# Nanobody variants against a Lactobacillales ABM domain

The surface covered by this nanobody had two parts: a helical face mixing charged and nonpolar side chains, and a nearby strand with the loop leading into it. Both belonged to an ABM domain-containing protein from Lactobacillales. Every structure and binding effect described here was predicted by computation, and none was measured at the bench.

Target sequence: MIIVNAKFYIKEDKKSQFLKEIEGLISASKKDEGCLEYSLYESTDNQLEFVMIENWESQEAIEKHNTNPLLLAFAKNLSTYSSKKPVLQIAETK

Starting nanobody: EVQLVESGGRLVRTGGSLRLSCAASGRSISTFTMGWFRQAPGKEREVVAAISATGRKTWHADFVKGRFTISRDNAKNTVYLQMNSLKPEDTAVYYCAALGVNSTNIKAASYWGQGTQVTVSS

This is the structural model for those sequences.
């Protein structure tokens, strides 16, 4: 199993638009083959910081997900919502 | 830092063919999902095709399926869009983008080129 944590840092005046657009991405990603978890969490310390927690069966599943058109559309707009670049961490379970 | 430069856009007749190139510099694109987007006047930019970092997975929008083919040559740090059976509706500025996740410094960020104009005449 592969775990992906994607951290987002969002501009205050773009938060509502970000949350609206990412909702569609979450729904579509949960349907992607090999997706075990795809959930967004908001930091209790900072309402403008978020983490997407993703669990995938395999690297192949992640590669296919990376061509998902909703992910591509979200990535197209992400820089306009972000106060700084997102940070991703990937780990594999033993 | 990735810099992307598109080329190959020009005027072609309906039914013609064209190959767009996207040359990357600054660092290797071998760990990025690469995409082609297009924007016609007065419309939103829309995704046309995508290719995974390894090239093993591709996606093409339905409005170009069977006509356009995305490919990549990681040794040349370049992405291509082969465009066949062109229609006037394909007239747009075409943008290359480095999107999604790579294996060593993974970002959901995007890097964009300046675009190349494709014009398809009747």
């Amino acid at each position: 199993m592969i775990i992906v944590n994607a951290k987002f840092y969002i501009k205050e005046d773009k938060k509502s638009q970000f949350l609206k657009e990412i909702e569609g991405l979450i729904s579509a990603s949960k349907k992607d083959e090999g997706c075990l978890e795809y959930s967004l969490y908001e930091s209790t310390d900072n309402q403008l910081e978020f983490v997407m927690i993703e669990n995938w069966e395999s690297q192949e599943a992640i590669e296919k997900h990376n061509t998902n058109p909703l992910l591509l559309a979200f990535a197209k707009n992400l820089s306009t919502y972000s106060s700084k670049k997102p940070v991703l961490q990937i780990a594999e379970t033993k | 830092e990735v810099q992307l430069v598109e080329s190959g856009g020009r005027l072609v007749r309906t039914g013609g063919s064209l190959r767009l190139s996207c040359a990357a510099s600054g660092r290797s694109i071998s760990t990025f999902t690469m995409g082609w987007f297009r924007q016609a006047p007065g419309k939103e930019r829309e995704v046309v095709a995508a290719i995974s970092a390894t090239g093993r997975k591709t996606w093409h929008a339905d409005f170009v399926k069977g006509r356009f083919t995305i490919s990549r040559d990681n040794a040349k740090n370049t992405v291509y869009l082969q465009m066949n059976s062109l229609k006037p509706e394909d007239t747009a500025v075409y943008y290359c983008a480095a999107l999604g996740v790579n294996s060593t410094n993974i970002k959901a960020a995007s890097y964009w080129g300046q675009g190349t104009q494709v014009t398809v005449s009747s």

Numbering runs sequentially along each chain and follows no antibody scheme. At the start, the binder's CDR2 loop lay against the helical stretch around target Glu63, its framework covered target Leu72 and Lys76, and CDR3 reached from target Ala75 to Leu88 on the strand. Each round modified the best design so far, the incumbent.

## 1. Ile106Gly

With Ile106Gly in CDR3, predicted affinity increased greatly. The isoleucine had only grazed target Leu88, whereas glycine formed a backbone-to-backbone hydrogen bond with it. The pose shifted too: binder Arg56 gained a salt bridge to target Glu60, and binder Lys57 stopped packing against that glutamate. Removing a branched side chain probably let the loop bring its main chain up to the strand. This variant became the incumbent.

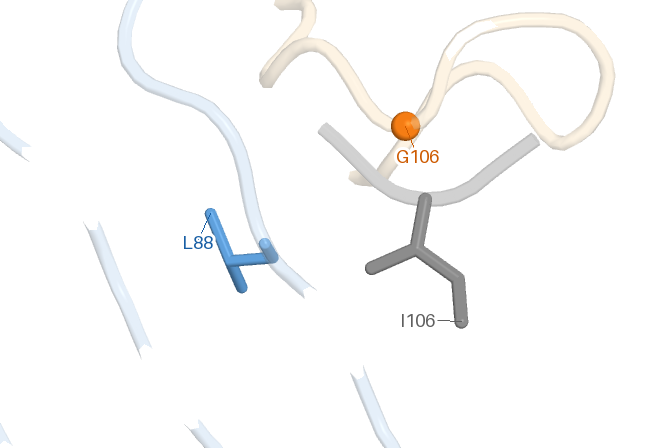
Ile106Gly beside target Leu88, with the old binder laid onto the new pose, the old side chain gray, the new residue orange and the target's residues blue. Throughout, dashed lines are the polar contacts of just the one model drawn; the description keeps to bonds found in a majority of the models.

## 2. Gly106Phe

Gly106Phe, at the same CDR3 position, sent computed binding sharply down. Where glycine had bonded to the backbone of target Leu88, the variant gave no reliable pose from which to read contacts. A rigid ring was presumably hard to accommodate so near the strand. Glycine stayed.

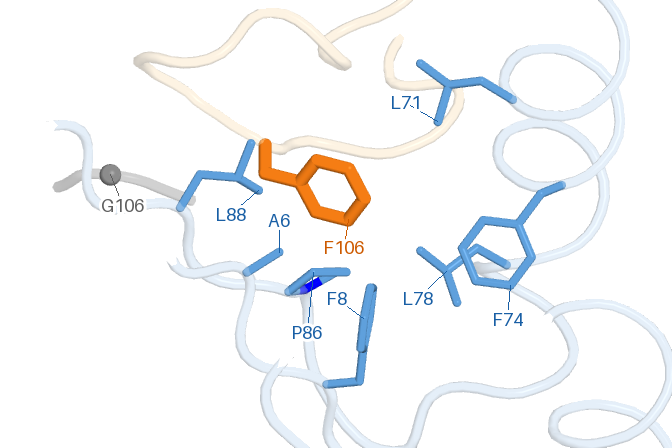
Gly106Phe laid onto the earlier design's pose, with target Phe8, Phe74, Pro86 and Leu88 among the residues drawn.

## 3. Ile51Ser

The CDR2 replacement Ile51Ser left predicted affinity about where it was. Both side chains made only marginal contact with target Thr67, so exchanging a nonpolar group for a small polar one apparently mattered little to the interface. The incumbent kept its isoleucine.

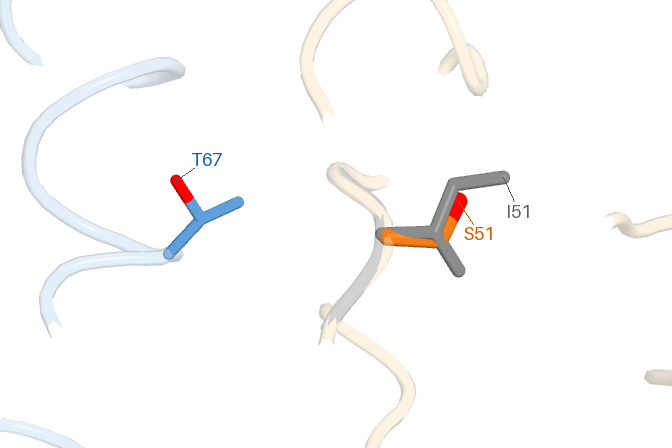
Ile51Ser near target Thr67.

## 4. Lys107Glu

Reversing a CDR3 charge with Lys107Glu gave a variant predicted to bind more tightly. Lysine had packed against target Lys85, while glutamate merely brushed target Leu88. Binder Ala50 gained packing on target Leu72, but binder Arg56 lost its salt bridge to target Glu60, and binder Leu99 and Val101 lost packing on target Ala75 and Leu88, respectively. These contacts did not explain the gain well, though relief of repulsion between the two lysines was a plausible cause. Glu107 was carried forward.

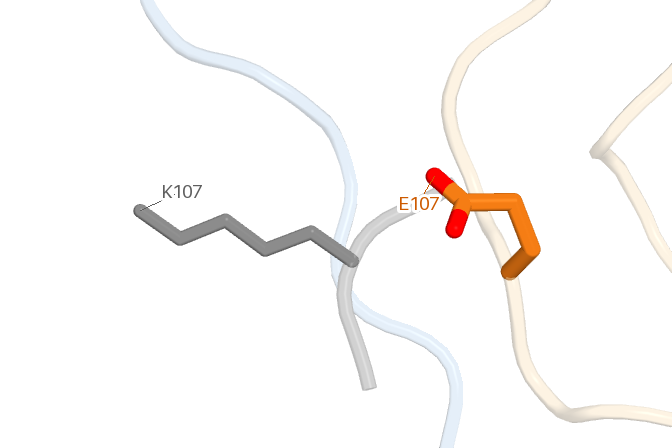
Lys107Glu with the old binder laid onto the new pose and no target residue close enough to draw.

## 5. Gly106Met/Ala108Leu

Computed binding held roughly steady with Gly106Met/Ala108Leu in CDR3. Glycine by now only skimmed target Leu88 and Ile90, and methionine packed against the latter. Leucine rested on target Pro86, as alanine had. Elsewhere the binder gained packing on target Pro69, Ala75 and Lys76 and lost some on Leu72. A flexible, unbranched side chain thus seemed tolerable at position 106, although the two replacements could have offset each other. Neither was kept.

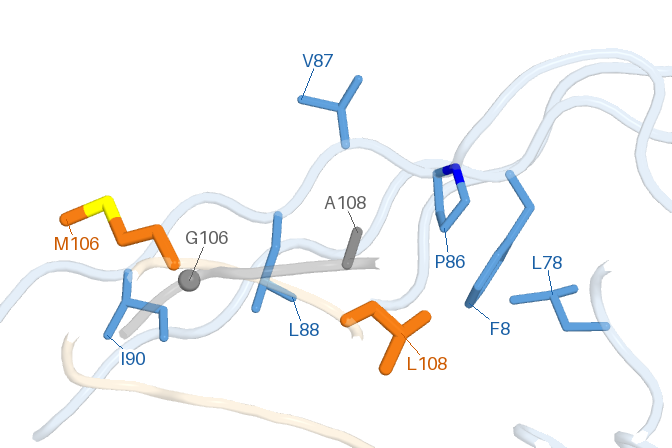
Gly106Met/Ala108Leu with target Phe8, Leu78, Pro86, Val87, Leu88 and Ile90.

## 6. Gly106Trp

The Gly106Trp variant was expected to be a much weaker binder. Tryptophan packed against target Leu88, which glycine had touched only lightly, and binder Val47 gained contact with target Pro69. The added packing could not explain the loss. Taken with isoleucine and phenylalanine, the result suggested that branched or aromatic bulk here hindered the fit of CDR3 along the strand. The incumbent stood.

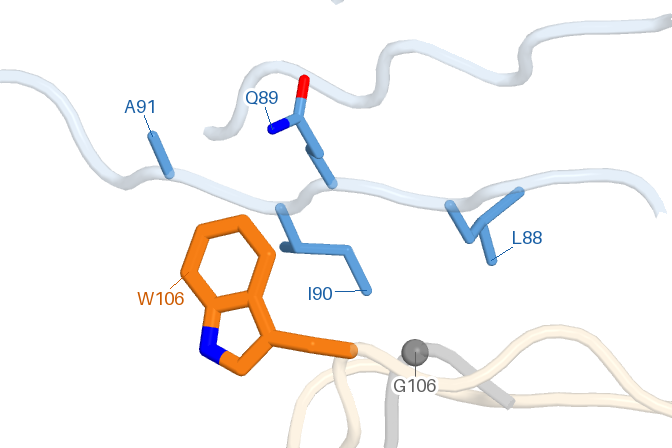
Gly106Trp beside target Leu88, Gln89, Ile90 and Ala91.

## 7. Thr54Arg/Ala108Ile

Thr54Arg/Ala108Ile changed CDR2 and CDR3 together, and predicted affinity was far lower. At position 54, threonine's hydrogen bond to target Glu63 gave way to a salt bridge, with packing retained. Isoleucine kept alanine's contact with target Pro86, added a backbone hydrogen bond to it and reached target Leu88. Other binder residues also gained packing. These seemingly favorable contacts did not account for the decline, and neither replacement could be blamed alone. Both were dropped.

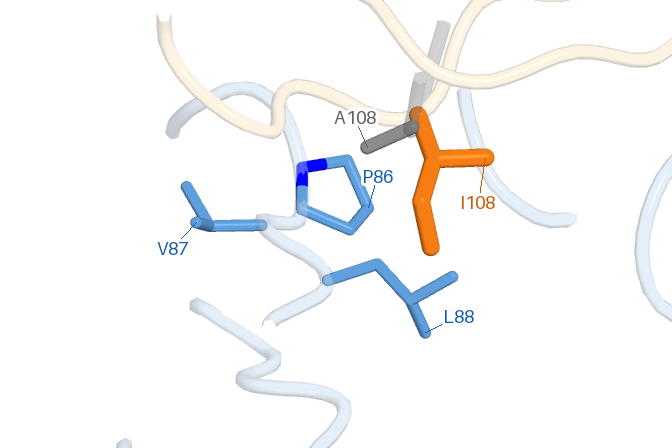
Ala108Ile with target Pro86, Val87 and Leu88.

## 8. Thr104Val

Thr104Val in CDR3 made no appreciable difference to computed binding. Threonine lay just within reach of target Asn66 and Ile90, and valine added only a glancing contact with target Ile62. Swapping a hydroxyl for a methyl probably counted for little at so loosely engaged a position. Threonine remained.

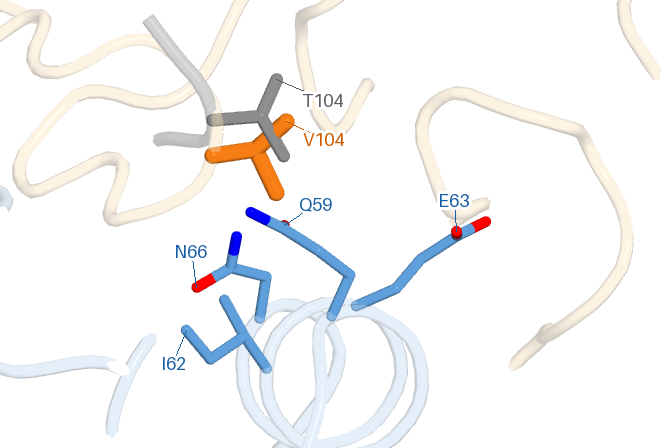
Thr104Val near target Gln59, Ile62, Glu63 and Asn66.

## 9. Thr54His

When Thr54His was made in CDR2, predicted affinity decreased. Histidine both hydrogen-bonded to and packed against target Glu63, just as threonine did, so the contacts offered no clear reason. The compact hydroxyl side chain may simply have met the carboxylate with better geometry than a larger donor could. The incumbent retained Thr54.

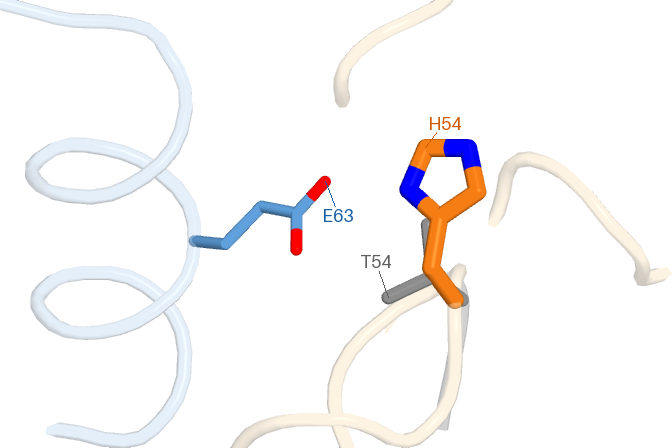
Thr54His beside target Glu63.

## 10. Asn102Ser

Shortening a CDR3 side chain with Asn102Ser left predicted affinity essentially unchanged. Asparagine had been in faint contact with target Ile62, Asn66 and Leu88, whereas serine settled against Asn66. Binder Asn105 also gained packing on target Gln89 and Ile90 and a hydrogen bond to the latter's backbone. The extra contacts brought no net advantage, and the replacement was set aside.

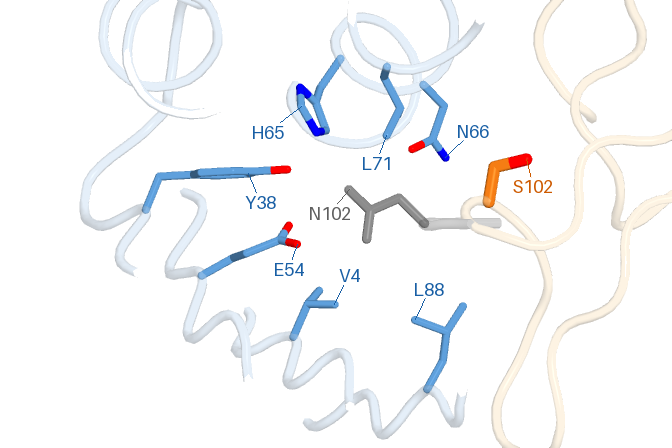
Asn102Ser among target residues including His65, Asn66, Leu71 and Leu88.

## 11. Ser52Tyr

With Ser52Tyr in CDR2, the nanobody was predicted to bind far more weakly. Serine had sat against target Glu63 and hydrogen-bonded to it, but the tyrosine variant could not be placed on the target with confidence. Tyrosine also has a hydroxyl, but carries it beyond a large ring, which probably could not fit where the loop hugged the helix. Ser52 was retained.

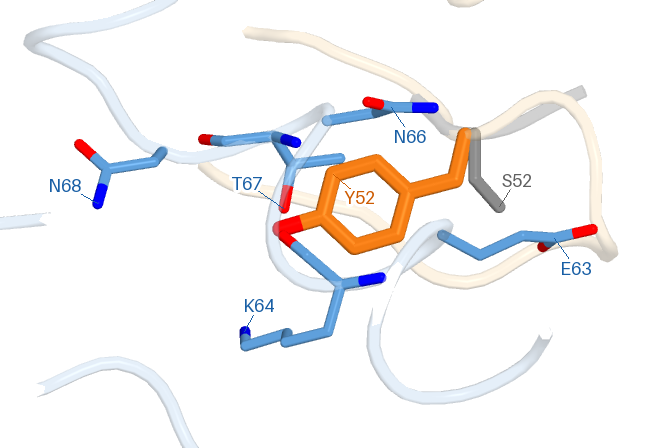
Ser52Tyr laid onto the earlier design's pose, with target Glu63, Lys64, Asn66, Thr67 and Asn68.

## 12. Asn102Ala

The CDR3 variant Asn102Ala was expected to bind about as well as the incumbent. Like serine, alanine packed against target Asn66, which asparagine had only grazed. The two results together suggested that the amide at position 102 was dispensable, but that removing it gained nothing. The incumbent was unchanged.

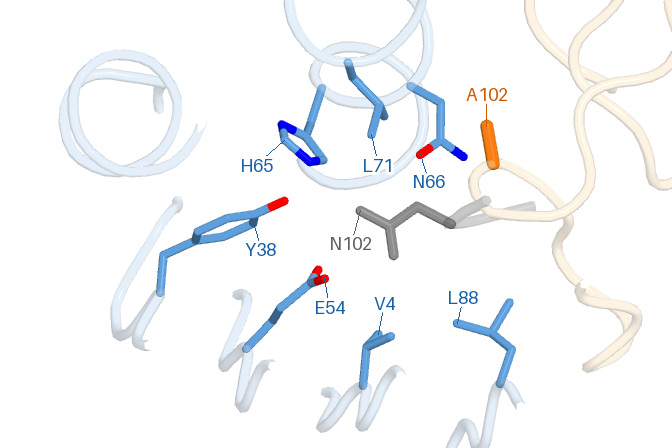
Asn102Ala with nearby target residues including His65, Asn66, Leu71 and Leu88.

## 13. Val101Ile

Val101Ile added a carbon to a CDR3 side chain, and computed binding scarcely moved. Valine had leaned on target Leu71, while isoleucine leaned on target Ala75. Binder Asn102 also gained packing on target Asn66 and a hydrogen bond to its backbone. One nonpolar contact had apparently been traded for another of similar worth, and valine stayed.

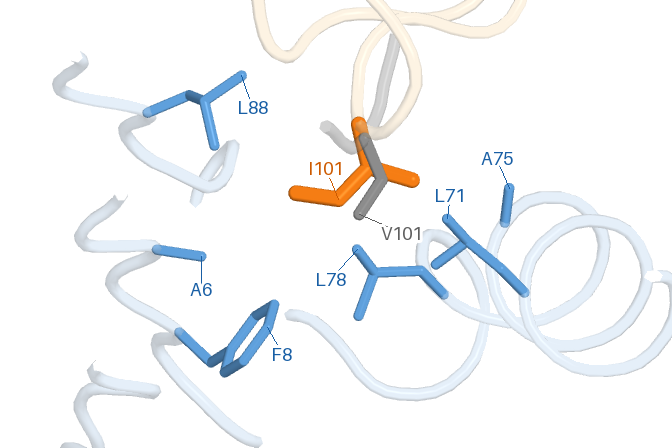
Val101Ile with target Ala6, Phe8, Leu71, Ala75, Leu78 and Leu88.

## 14. Leu99Gly/Ser103Lys

After the double CDR3 replacement Leu99Gly/Ser103Lys, predicted affinity decreased steeply. Leucine had packed against target Leu72, and serine had lightly touched target Asn66, Leu88 and Ile90. No dependable pose emerged for the variant. Glycine could have removed a hydrophobic support, or lysine could have forced a long, charged chain into a confined space, but the pair did not separate these possibilities. Neither was carried forward.

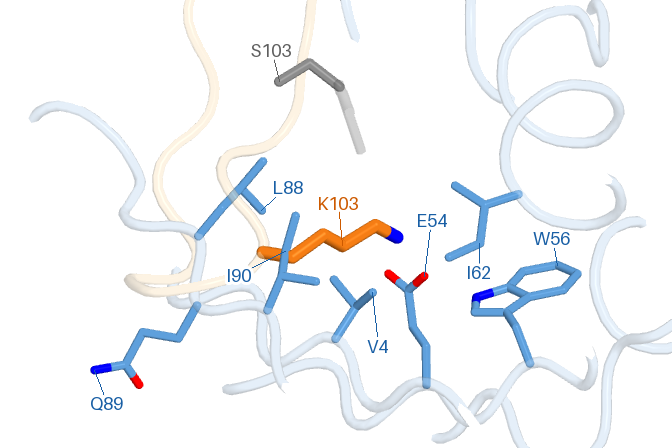
Ser103Lys laid onto the earlier design's pose, near target residues including Trp56, Ile62, Leu88 and Ile90.

## 15. Lys57Tyr

Lys57Tyr placed an aromatic ring in CDR2, and computed binding went up. Lysine had formed a salt bridge with target Glu60 and packed against target Glu63 and Lys64. Tyrosine lay against all of these and hydrogen-bonded to Glu60. Binder Arg56 regained its salt bridge to that glutamate, and binder Arg45 gained a backbone hydrogen bond to target Lys76. The ring probably covered the helix better while removing a positive charge from beside target Lys64. Tyr57 joined the incumbent.

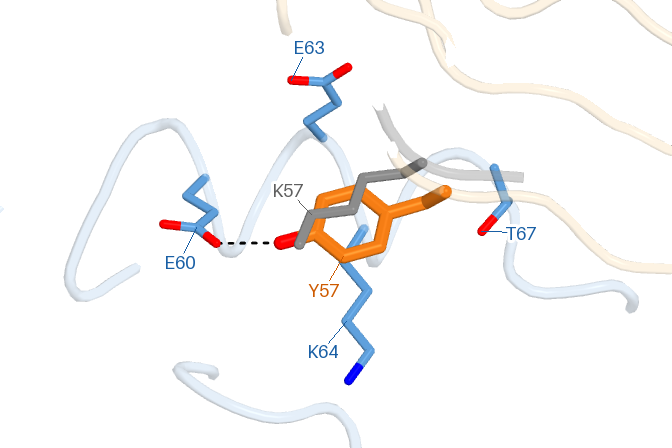
Lys57Tyr with target Glu60, Glu63, Lys64 and Thr67.

## 16. Leu99Phe/Ala109Glu

For Leu99Phe/Ala109Glu in CDR3, predicted affinity was higher. Phenylalanine kept leucine's contact with target Leu72 and extended to target Ala75. Alanine had brushed target Lys85, whereas glutamate found no steady partner. Nearby, binder Phe37 took over from Ala50 and Trp59 in packing on target Leu72, contacts formed with target Pro69 and Thr67, and binder Arg45 lost its backbone hydrogen bond. Broader nonpolar coverage was a plausible reason, but a longer-range attraction between the glutamate and target Lys85 could not be excluded. Both replacements were kept, with the credit unresolved.

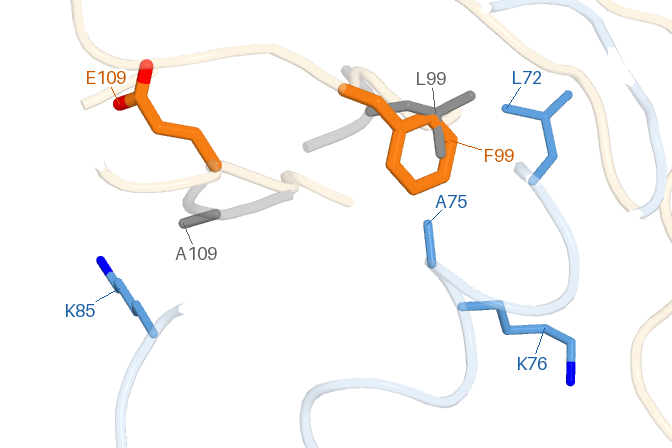
Leu99Phe/Ala109Glu with target Leu72, Ala75, Lys76 and Lys85.

## The final design and the target's preferences

The best design carried Lys57Tyr/Leu99Phe/Ile106Gly/Lys107Glu/Ala109Glu. Its interface was modelled with confidence, and it was predicted to bind far more tightly than the start.

Final nanobody: EVQLVESGGRLVRTGGSLRLSCAASGRSISTFTMGWFRQAPGKEREVVAAISATGRYTWHADFVKGRFTISRDNAKNTVYLQMNSLKPEDTAVYYCAAFGVNSTNGEAESYWGQGTQVTVSS

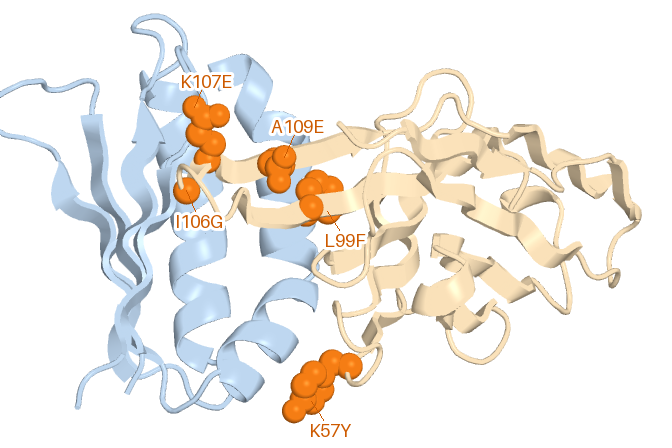
The whole final complex, with the target pale blue, the binder pale orange and side chains that differ from the start as orange spheres.

Along the strand, the predictions favored a close main-chain approach. In the final complex, binder Gly106 and Ala108 made backbone hydrogen bonds with target Leu88 and Pro86, respectively. Glutamate was preferred to lysine at binder position 107, where it finally rested against target Lys85.

On the helical face, they favored the small hydroxyl side chains of binder Ser52 and Thr54 at target Glu63, with binder Tyr57 lying across target Glu63 and Lys64. Target Leu72 and Ala75 appeared to suit a large nonpolar residue at binder position 99, while framework residues Phe37, Arg45, Val47 and Trp112, never varied, covered target Pro69, Leu72 and Lys76. Binder positions 51, 101, 102 and 104 were indifferent to the replacements tried.

The predictions disfavored isoleucine or aromatic rings at binder position 106, tyrosine at 52, histidine at 54, and the pairs Thr54Arg/Ala108Ile and Leu99Gly/Ser103Lys. Overall, they favored small residues where the binder's loops pressed closest, and broad side chains where there was helical surface to cover.